Antibody changes against a bacterial ubiquitin-like domain-containing protein

Target, a ubiquitin-like domain-containing protein from bacteria: MDNPNKPHRSLKVIVIYPPAANPFQDEIVSREETVGALKKRVLVAFGLTEGPQPDGSTTTYTLHHGKDELTDPSQSLGAIAGDKPVLQLKLAQQVTQGDGR

Starting antibody Fv, numbered sequentially along its heavy (H:) and light (L:) chains, with target residues left unprefixed: VH: QVQLVQSGAEVKKPGSSVKVSCRASGGTFGSYSVSWVRQAPGQGLEWMGGIITIDGYTHYAQKFQGRVTITADASTSTAYMELSSLRSEDTAVYYCARIGYQRIGGQYTFKNAFGYWGQGTLVTVSS VL: AIRMTQSPSSVSASVGDRVTITCRASQSILTILAWYQQKPGKAPKLLIYSASSLLSGVPSRFSGSGSGTDFTLTISSLQPEDFATYYCQQDFSSPYTFGPGTKVDIK

Folding the sequences together gives this model.
């Protein structure tokens, strides 16, 4: 599917968040986009916010590629995808209890 | 509400080219993709290629690589598909289609299936 | 490219019948599958996206299911206006291929 006018091989990103009815999809992502930048866009798309909750707990979210958590927010998506044209990720909610719970 | 309006029917000779236009109204032109799909008489739907309008990225089905060129003009909210070296088997209705979306929170780059279709442009290639 | 197949190629049914159409992908496309209805002389219309999500304004007698490689469109009680050809399409990876279509005829 090579196109001589295409400046760079594109990356399609799919992020599954099981509570959501539909996955996040972006057909064209720069392979240089970082995990951190993607996470911000994905949270906005799902209407999710991180931080303290009224019950004293804290909610955060993590991105996963297969079984591996993506822990480096500066890592590029291209490095994770390798030669693949589609990158499938999962978004998971993490809840930590407040002190004394 | 997005509406897609295509240019009128064309009759072409083999070996020539055709350029079909697709003008969008409603919504922002630079925030979506436009695809081109054709349907020969009595046949199914065949995806040809598409363009992401914000950065001009194009992608094509291998069958049409080298013969199809898809472009967009943001100033007129219009996408174009040009097919060269026409043959009688290129006789078809050519549709433009825009990916629809659904809202999940603040949706910016979500793209869902083709929810918006032009009316179709019949291109007849006769010798 | 991901090859899409549909079954049956055509079906004749009576008003009120339950009609089931299947679509298969040559590799996993997760749930990134759409269903379209096309009547003669008209552009296709999107019915279902993401395998099971019904587009606003589509009658509730239409439903979709499946994930991975196997997908189903069901019309629970066929109506005269449902005479059409139905196409599946994967929107997982370019080129975004369509199935060959299933023609539904009303007896």
């Amino acid at each position: 599917m090579d196109n001589p006018n295409k400046p760079h091989r594109s990356l399609k990103v799919i992020v599954i968040y099981p509570p959501a009815a539909n996955p996040f999809q972006d057909e064209i992502v720069s392979r240089e986009e970082t995990v951190g930048a993607l996470k911000k866009r994905v949270l906005v798309a799902f209407g999710l916010t991180e931080g303290p909750q009224p019950d004293g707990s804290t909610t955060t979210y993590t991105l996963h590629h297969g079984k591996d958590e993506l822990t480096d927010p500066s890592q590029s998506l291209g490095a994770i995808a390798g030669d693949k044209p589609v990158l499938q990720l999962k978004l998971a909610q993490q809840v930590t209890q407040g002190d004394g719970r | 509400q997005v509406q897609l309006v295509q240019s009128g029917a064309e009759v072409k000779k083999p070996g020539s080219s055709v350029k079909v236009s697709c003008r969008a109204s409603g919504g922002t032109f630079g925030s979506y993709s436009v695809s081109w799909v054709r349907q020969a008489p009595g046949q199914g739907l065949e995806w040809m290629g598409g363009i992401i309008t914000i950065d001009g990225y194009t992608h094509y089905a291998q069958k049409f690589q080298g013969r199809v060129t898809i472009t967009a003009d943001a100033s007129t909210s219009t996408a174009y598909m040009e097919l060269s070296s026409l043959r009688s088997e290129d006789t078809a209705v050519y549709y433009c289609a825009r990916i629809g979306y659904q809202r999940i929170g603040g949706q910016y780059t979500f793209k869902n299936a083709f929810g918006y279709w032009g009316q179709g442009t019949l291109v007849t290639v006769s010798s | 490219a991901i090859r899409m197949t549909q079954s049956p190629s055509s079906v004749s049914a009576s008003v009120g019948d339950r009609v089931t159409i299947t679509c298969r992908a040559s590799q996993s496309i997760l749930t990134i599958l759409a269903w379209y209805q096309q009547k003669p002389g008209k552009a296709p219309k999107l019915l279902i996206y993401s395998a099971s999500s019904l587009l606003s304004g589509v009658p509730s007698r239409f439903s979709g299911s499946g994930s991975g490689t196997d997908f189903t469109l069901t019309i629970s009680s066929l109506q005269p206006e449902d005479f059409a050809t139905y196409y599946c399409q994967q929107d997982f990876s370019s080129p975004y291929t369509f199935g060959p279509g299933t023609k539904v005829d009303i007896k």

Nothing here was measured: all structures are computed, and every statement about binding is inferred from them.

1. What does H:I52D/H:Q102Y do, in CDR-H2 and CDR-H3 of a starting design too uncertainly placed for contacts to be assigned? Prediction: Computed binding goes down. The mutant has no reliable placement either, so contacts cannot explain the loss. The starting design remains the current lead.

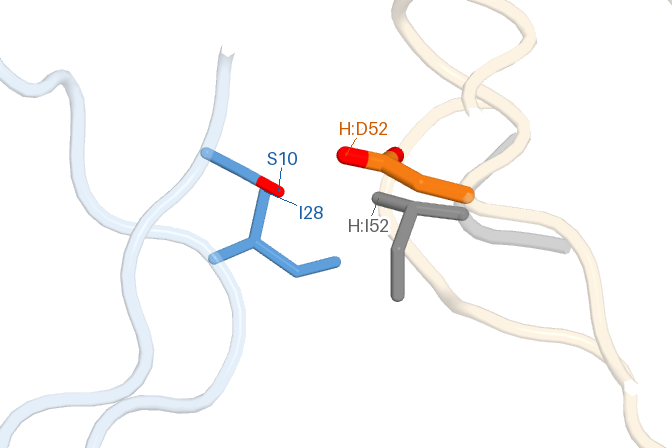
H:I52D overlaid near target S10 and I28, with the old side chain gray, the new one orange and target residues blue. Dashes in these pictures mark polar contacts in a single prediction; the text follows the consensus of the predictions, so the two can differ.

2. How does H:I99H/H:G106L fare, at two CDR-H3 positions with no known target partners? Prediction: The pair is expected to destabilize the complex and is dropped. Both changes alter the loop's shape or polarity, but the binding mode stays unresolved and the cause unknown.

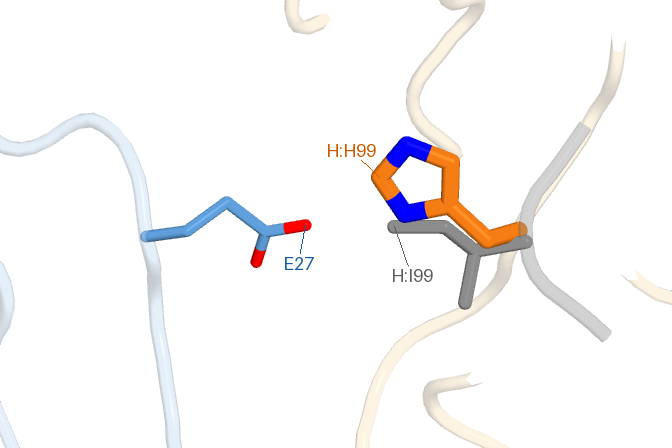
H:I99H overlaid near target E27.

3. What follows from L:S50R/L:S53P, replacing two CDR-L2 serines whose contacts are undefined? Prediction: Computed binding goes down, and the serines stay. Arginine adds bulk and charge while proline restricts the backbone, though without a dependable pose neither can be blamed.

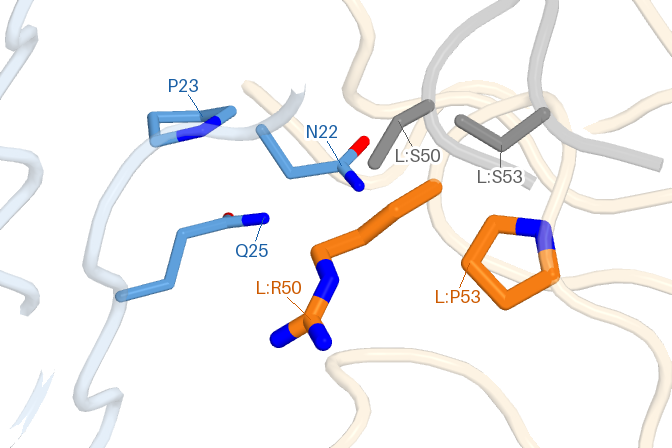
L:S50R/L:S53P with target N22, P23 and Q25.

4. What is the effect of H:Y57K, at a CDR-H2 tyrosine with no assigned partner? Prediction: This change is predicted to destabilize the complex and is not kept. A long, positive side chain appears to suit the position less than the ring does, for reasons the uncertain structure cannot show.

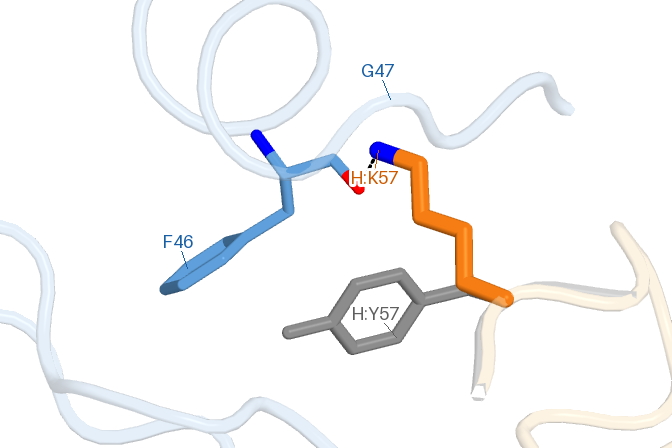
H:Y57K overlaid near target F46 and G47.

5. What happens with H:Y101R/H:Q107N/L:T31N, in CDR-H3 and CDR-L1, where no contacts are yet defined? Prediction: Computed binding goes up, and this mutant becomes the current lead. A credible pose emerges, with H:R101 grazing I28, H:N107 close to R41 and V44 on the target's helix, and L:N31 brushing A21 and P23. These light contacts do not show which change matters most.

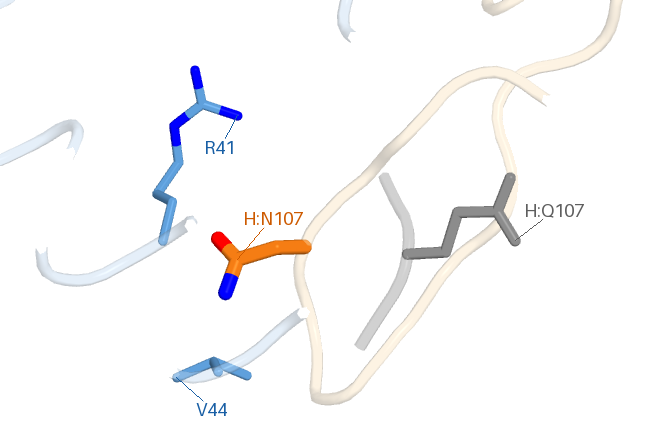
H:Q107N overlaid near target R41 and V44.

6. How does the complex respond to H:N112D/L:L30G/L:Y49F, where H:N112 skims Q25, L:L30 rests against I16 and Q88, and the framework residue L:Y49 leans on N22? Prediction: Computed binding goes down sharply, so the current lead stands. The antibody no longer settles in a reliable position. Removing the leucine's hydrophobic cover from I16 is a plausible cost, but the added charge and the missing hydroxyl could also contribute.

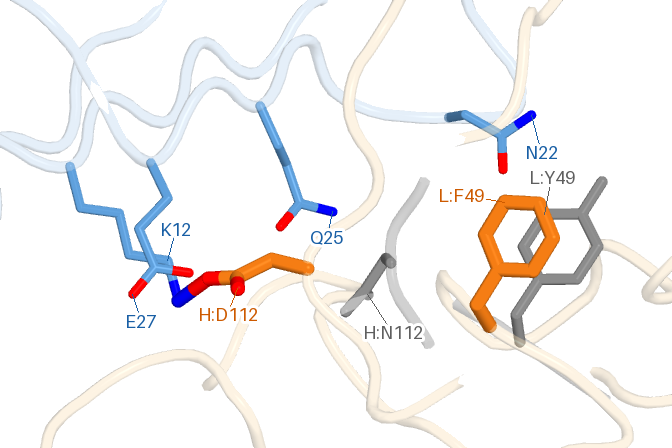
H:N112D/L:Y49F with target K12, N22, Q25 and E27.

7. What comes of H:I52D/L:F92I, given that H:I52 lies against E27 and I28, while L:F92 in CDR-L3 covers I14 and hydrogen-bonds to K12 through its backbone? Prediction: The mutant is predicted to destabilize the complex and is set aside. Its pose becomes uncertain. Aspartate would put a negative charge beside E27, and isoleucine may cover I14 less well than a ring, but the two effects cannot be separated.

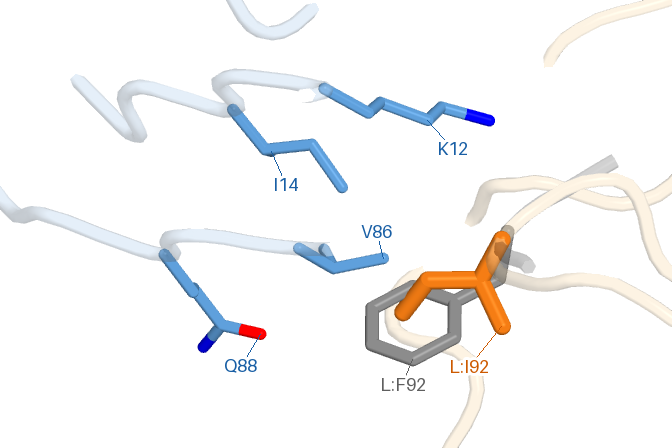
L:F92I with target K12, I14, V86 and Q88.

8. What does H:Y57T/L:S94Y do, when H:Y57 sits against R9 and L:S94 in CDR-L3 has no lasting partner? Prediction: The pair is predicted to stabilize the complex, and both changes enter the current lead. H:T57 meets H8 and hydrogen-bonds to the S10 backbone, as H:D55 now also does. L:Y94 hydrogen-bonds to E27 and nestles against it, P85 and V86. The short threonine may let CDR-H2 approach the target's backbone while the tyrosine fills vacant space, and either could drive the gain.

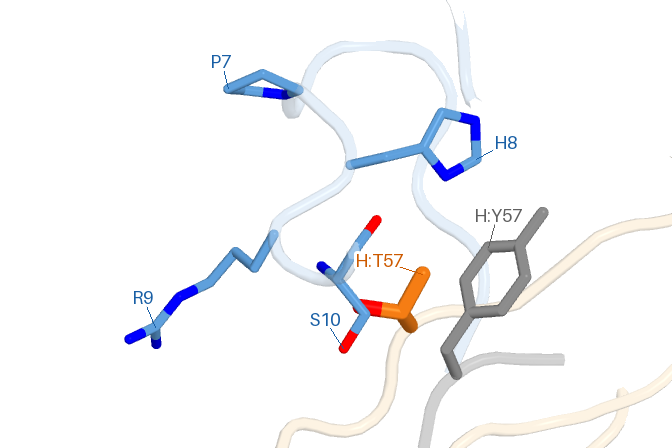
H:Y57T with target P7, H8, R9 and S10.

9. How does H:H59S fare, at a CDR-H2 histidine that rests on the target's H8? Prediction: Computed binding is essentially unchanged, and the histidine stays. Serine only just reaches H8, which suggests that this contact contributes little.

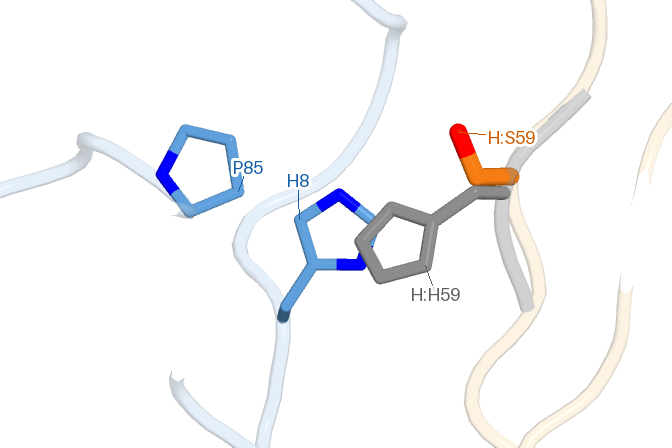
H:H59S with target H8 and P85.

10. What follows from H:D55R/L:N31H/L:Y94F, where H:D55 hydrogen-bonds to S10, L:N31 to N22, and L:Y94 to E27 while also touching P85 and V86? Prediction: A large destabilization is predicted, and none of the changes is kept. No trustworthy pose remains. Each change disturbs a hydrogen-bonding group, and the arginine also brings positive charge toward R9, so several losses may add up.

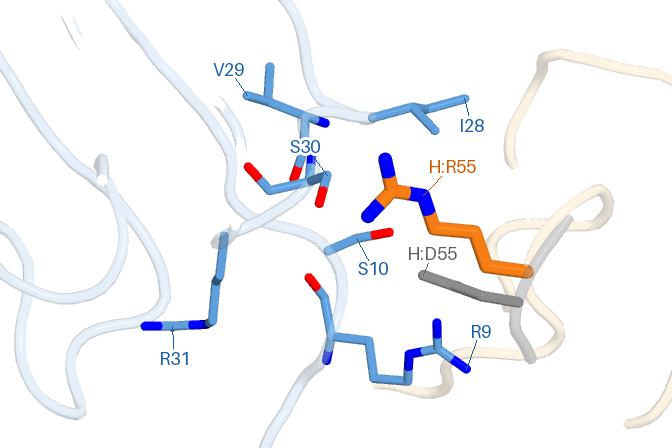
H:D55R overlaid near target R9, S10, I28 and R31.

11. What is the effect of L:S93D, at a CDR-L3 serine in faint contact with V86? Prediction: Computed binding goes up, making this mutant the current lead. Aspartate touches V86 just as faintly, while H:H59 gains a contact with P85. The change itself earns the credit, but its contacts offer little explanation; an influence on loop shape or local charge is possible.

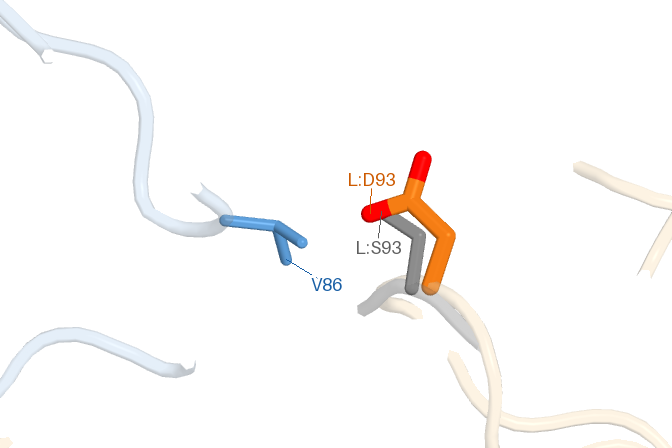
L:S93D with target V86.

12. What happens with H:I104L, at a CDR-H3 isoleucine that grazes A45? Prediction: Computed binding holds about level, and the change is not adopted. Leucine finds no steady partner, and H:H59 loses P85. Neither contact seems to carry much weight.

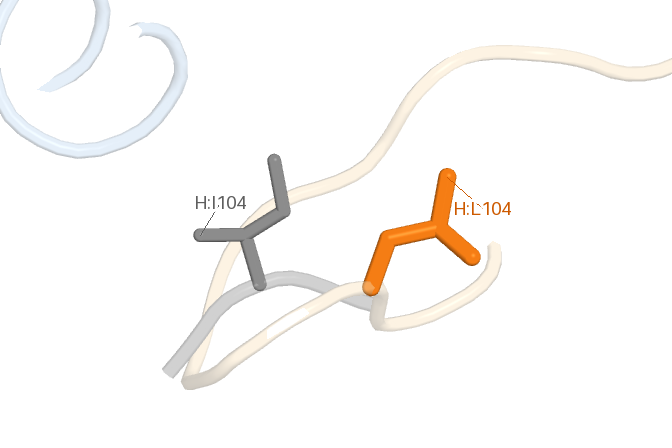
An overlay of H:I104L, with no target residue close enough to be drawn.

13. How does the complex respond to H:Y32R/H:R101H/L:S50D, where H:Y32 in CDR-H1 brushes I28, H:R101 forms a salt bridge with D26, and L:S50 skims N22 and Q25? Prediction: Predicted stability stays much the same, as does the current lead. H:H101 loses touch with the target, but H:R32 takes over the D26 salt bridge and lies against I28. L:D50 hydrogen-bonds to N22 and Q25, and H:F110 gains N22, P23 and F46. Meanwhile H:I52 loses S10, and H:D55 and H:T57 lose their bonds to its backbone, so gains and losses probably cancel.

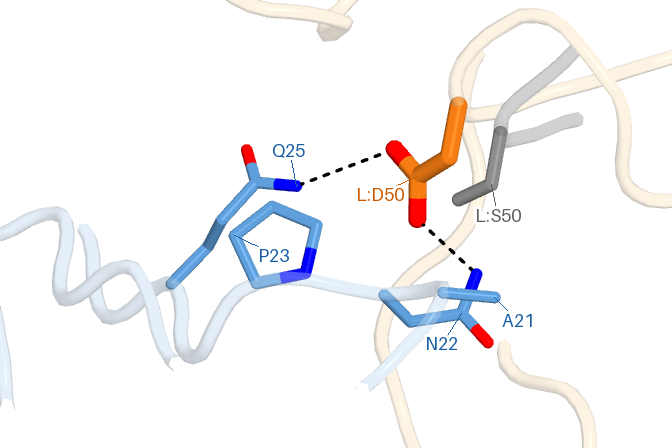
L:S50D with target A21, N22, P23 and Q25.

14. What comes of H:I52Q, at an isoleucine now nestled among S10, E27 and I28? Prediction: Computed binding goes down, and glutamine is not retained. It keeps I28 and hydrogen-bonds to E27 but loses S10, while L:S53 gains a bond to N22. This spot appears to prefer a compact nonpolar side chain over an extra hydrogen bond, consistent with the mutants carrying aspartate here.

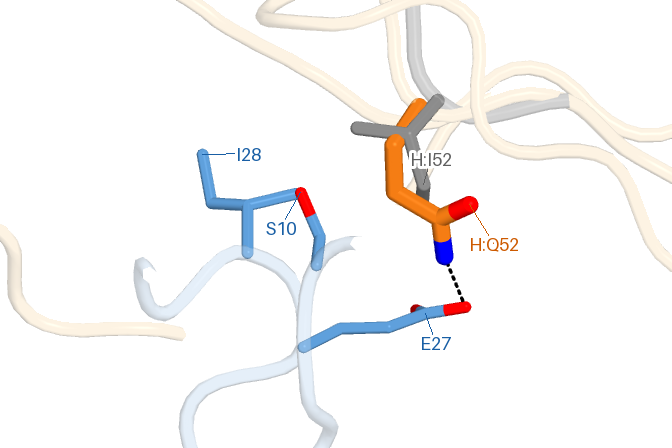
H:I52Q with target S10, E27 and I28.

15. What does L:L30G/L:D93N do, when L:L30 covers I16 and L:D93 only brushes V86? Prediction: The pair is expected to destabilize the complex and is dropped. Glycine leaves I16 bare, and the L:N31 bond to N22 and the H:H59 contact with P85 disappear. L:N93 sits closer against V86, H:F110 meets P23, and L:S50 and L:S53 bond to N22, evidently without making up the difference. Lost hydrophobic contact and lost negative charge are both plausible causes.

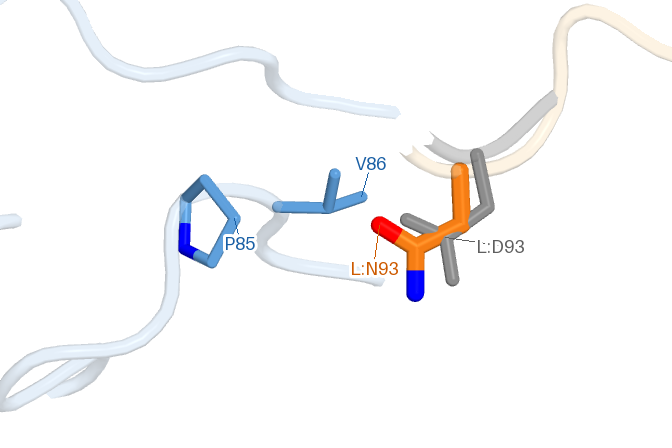
L:D93N with target P85 and V86.

16. How does L:F92Y/L:Y94K fare, given that L:F92 lies on I14, and L:Y94 spans K12, E27, P85 and V86 with a hydrogen bond to E27? Prediction: Computed binding goes down, leaving the current lead in place. L:Y92 keeps I14 and adds a bond to Q88. L:K94 forms a salt bridge with E27 but gives up the ring's other contacts, and H:I52 loses E27. The broad aromatic contact is probably worth more than the charge pair, though neither change is tested alone.

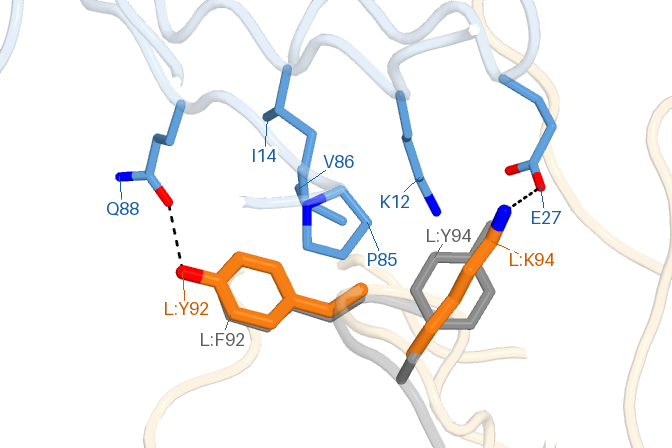
L:F92Y/L:Y94K with target K12, I14, E27, P85, V86 and Q88.

17. What follows from H:I52V/H:F110K, where H:I52 touches S10, E27 and I28, and H:F110 in CDR-H3 rests against F24? Prediction: The mutant is predicted to stabilize the complex and becomes the current lead. Valine keeps S10 and I28, still compact and nonpolar, while lysine merely grazes Q25. H:V52 does not reach E27, and L:Y94 lets go of it too. With contacts mostly lost, the structure does not explain the gain or assign it to either change.

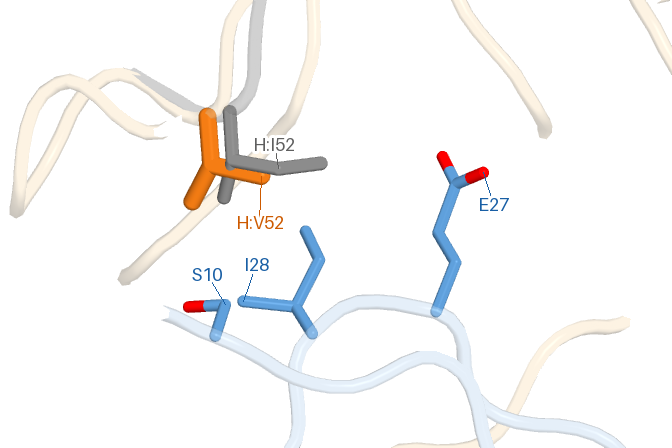
H:I52V with target S10, E27 and I28.

18. What is the effect of H:Y108G, at a CDR-H3 tyrosine whose backbone hydrogen-bonds to R41? Prediction: Computed binding shows little difference, and the tyrosine stays. The pose shifts, with glycine making a backbone-to-backbone bond to A45. L:Y94 regains its E27 bond while H:R101 loses D26 and I28, apparently an even trade.

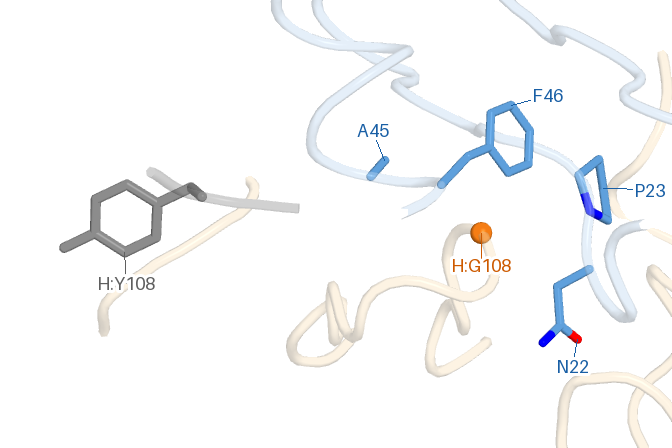
H:Y108G overlaid near target N22, P23, A45 and F46.

The best design overall is mutant 17, which carries H:I52V/H:Y57T/H:Y101R/H:Q107N/H:F110K/L:T31N/L:S93D/L:S94Y. Its computed binding is far above that of the start, although the modelled interface is only moderately certain.

Final sequence: VH: QVQLVQSGAEVKKPGSSVKVSCRASGGTFGSYSVSWVRQAPGQGLEWMGGIVTIDGTTHYAQKFQGRVTITADASTSTAYMELSSLRSEDTAVYYCARIGRQRIGGNYTKKNAFGYWGQGTLVTVSS VL: AIRMTQSPSSVSASVGDRVTITCRASQSILNILAWYQQKPGKAPKLLIYSASSLLSGVPSRFSGSGSGTDFTLTISSLQPEDFATYYCQQDFDYPYTFGPGTKVDIK

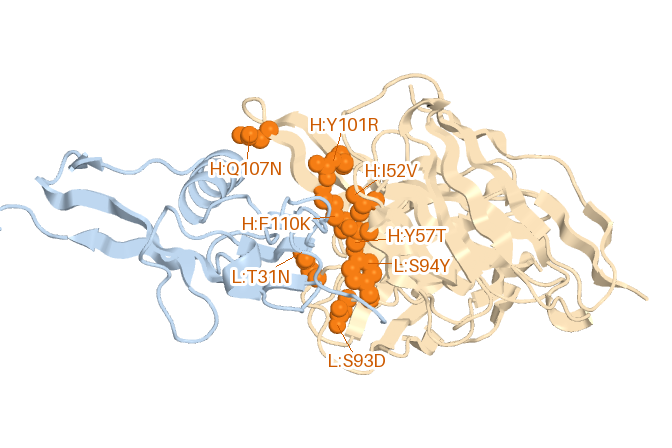
The final complex, with the target pale blue, the antibody pale orange and side chains that differ from the start as orange spheres.

What does this target want from a binder? Along its strands and the neighboring loop, the predictions favor hydrophobic cover: leucine at L:30 for I16, L:I32 and an aromatic L:92 for I14, and tyrosine at L:94 for K12, P85 and V86. K12 also hydrogen-bonds to L:Y96 and the L:D91 backbone. Aspartate is favored over serine at L:93, for unclear reasons.

Around S10 and I28, they favor a compact nonpolar residue at H:52, with short hydrogen-bonding side chains at H:55 and H:57. An arginine pairs with D26, from H:101 in the final design, and H:S33 bonds to E27. Asparagine at L:31 bonds to A21 and N22, while H:107 to H:109 reach R41 and F24. H:59, H:104 and H:108 tolerate the substitutions tried.

The predictions argue against glutamine at H:52 and lysine at H:57. Less firmly, because these come with other changes, they disfavor aspartate at H:52, arginine at H:55, glycine at L:30 and replacing the tyrosine at L:94. A new hydrogen bond or salt bridge is not expected to help much if it costs a well-fitting nonpolar contact.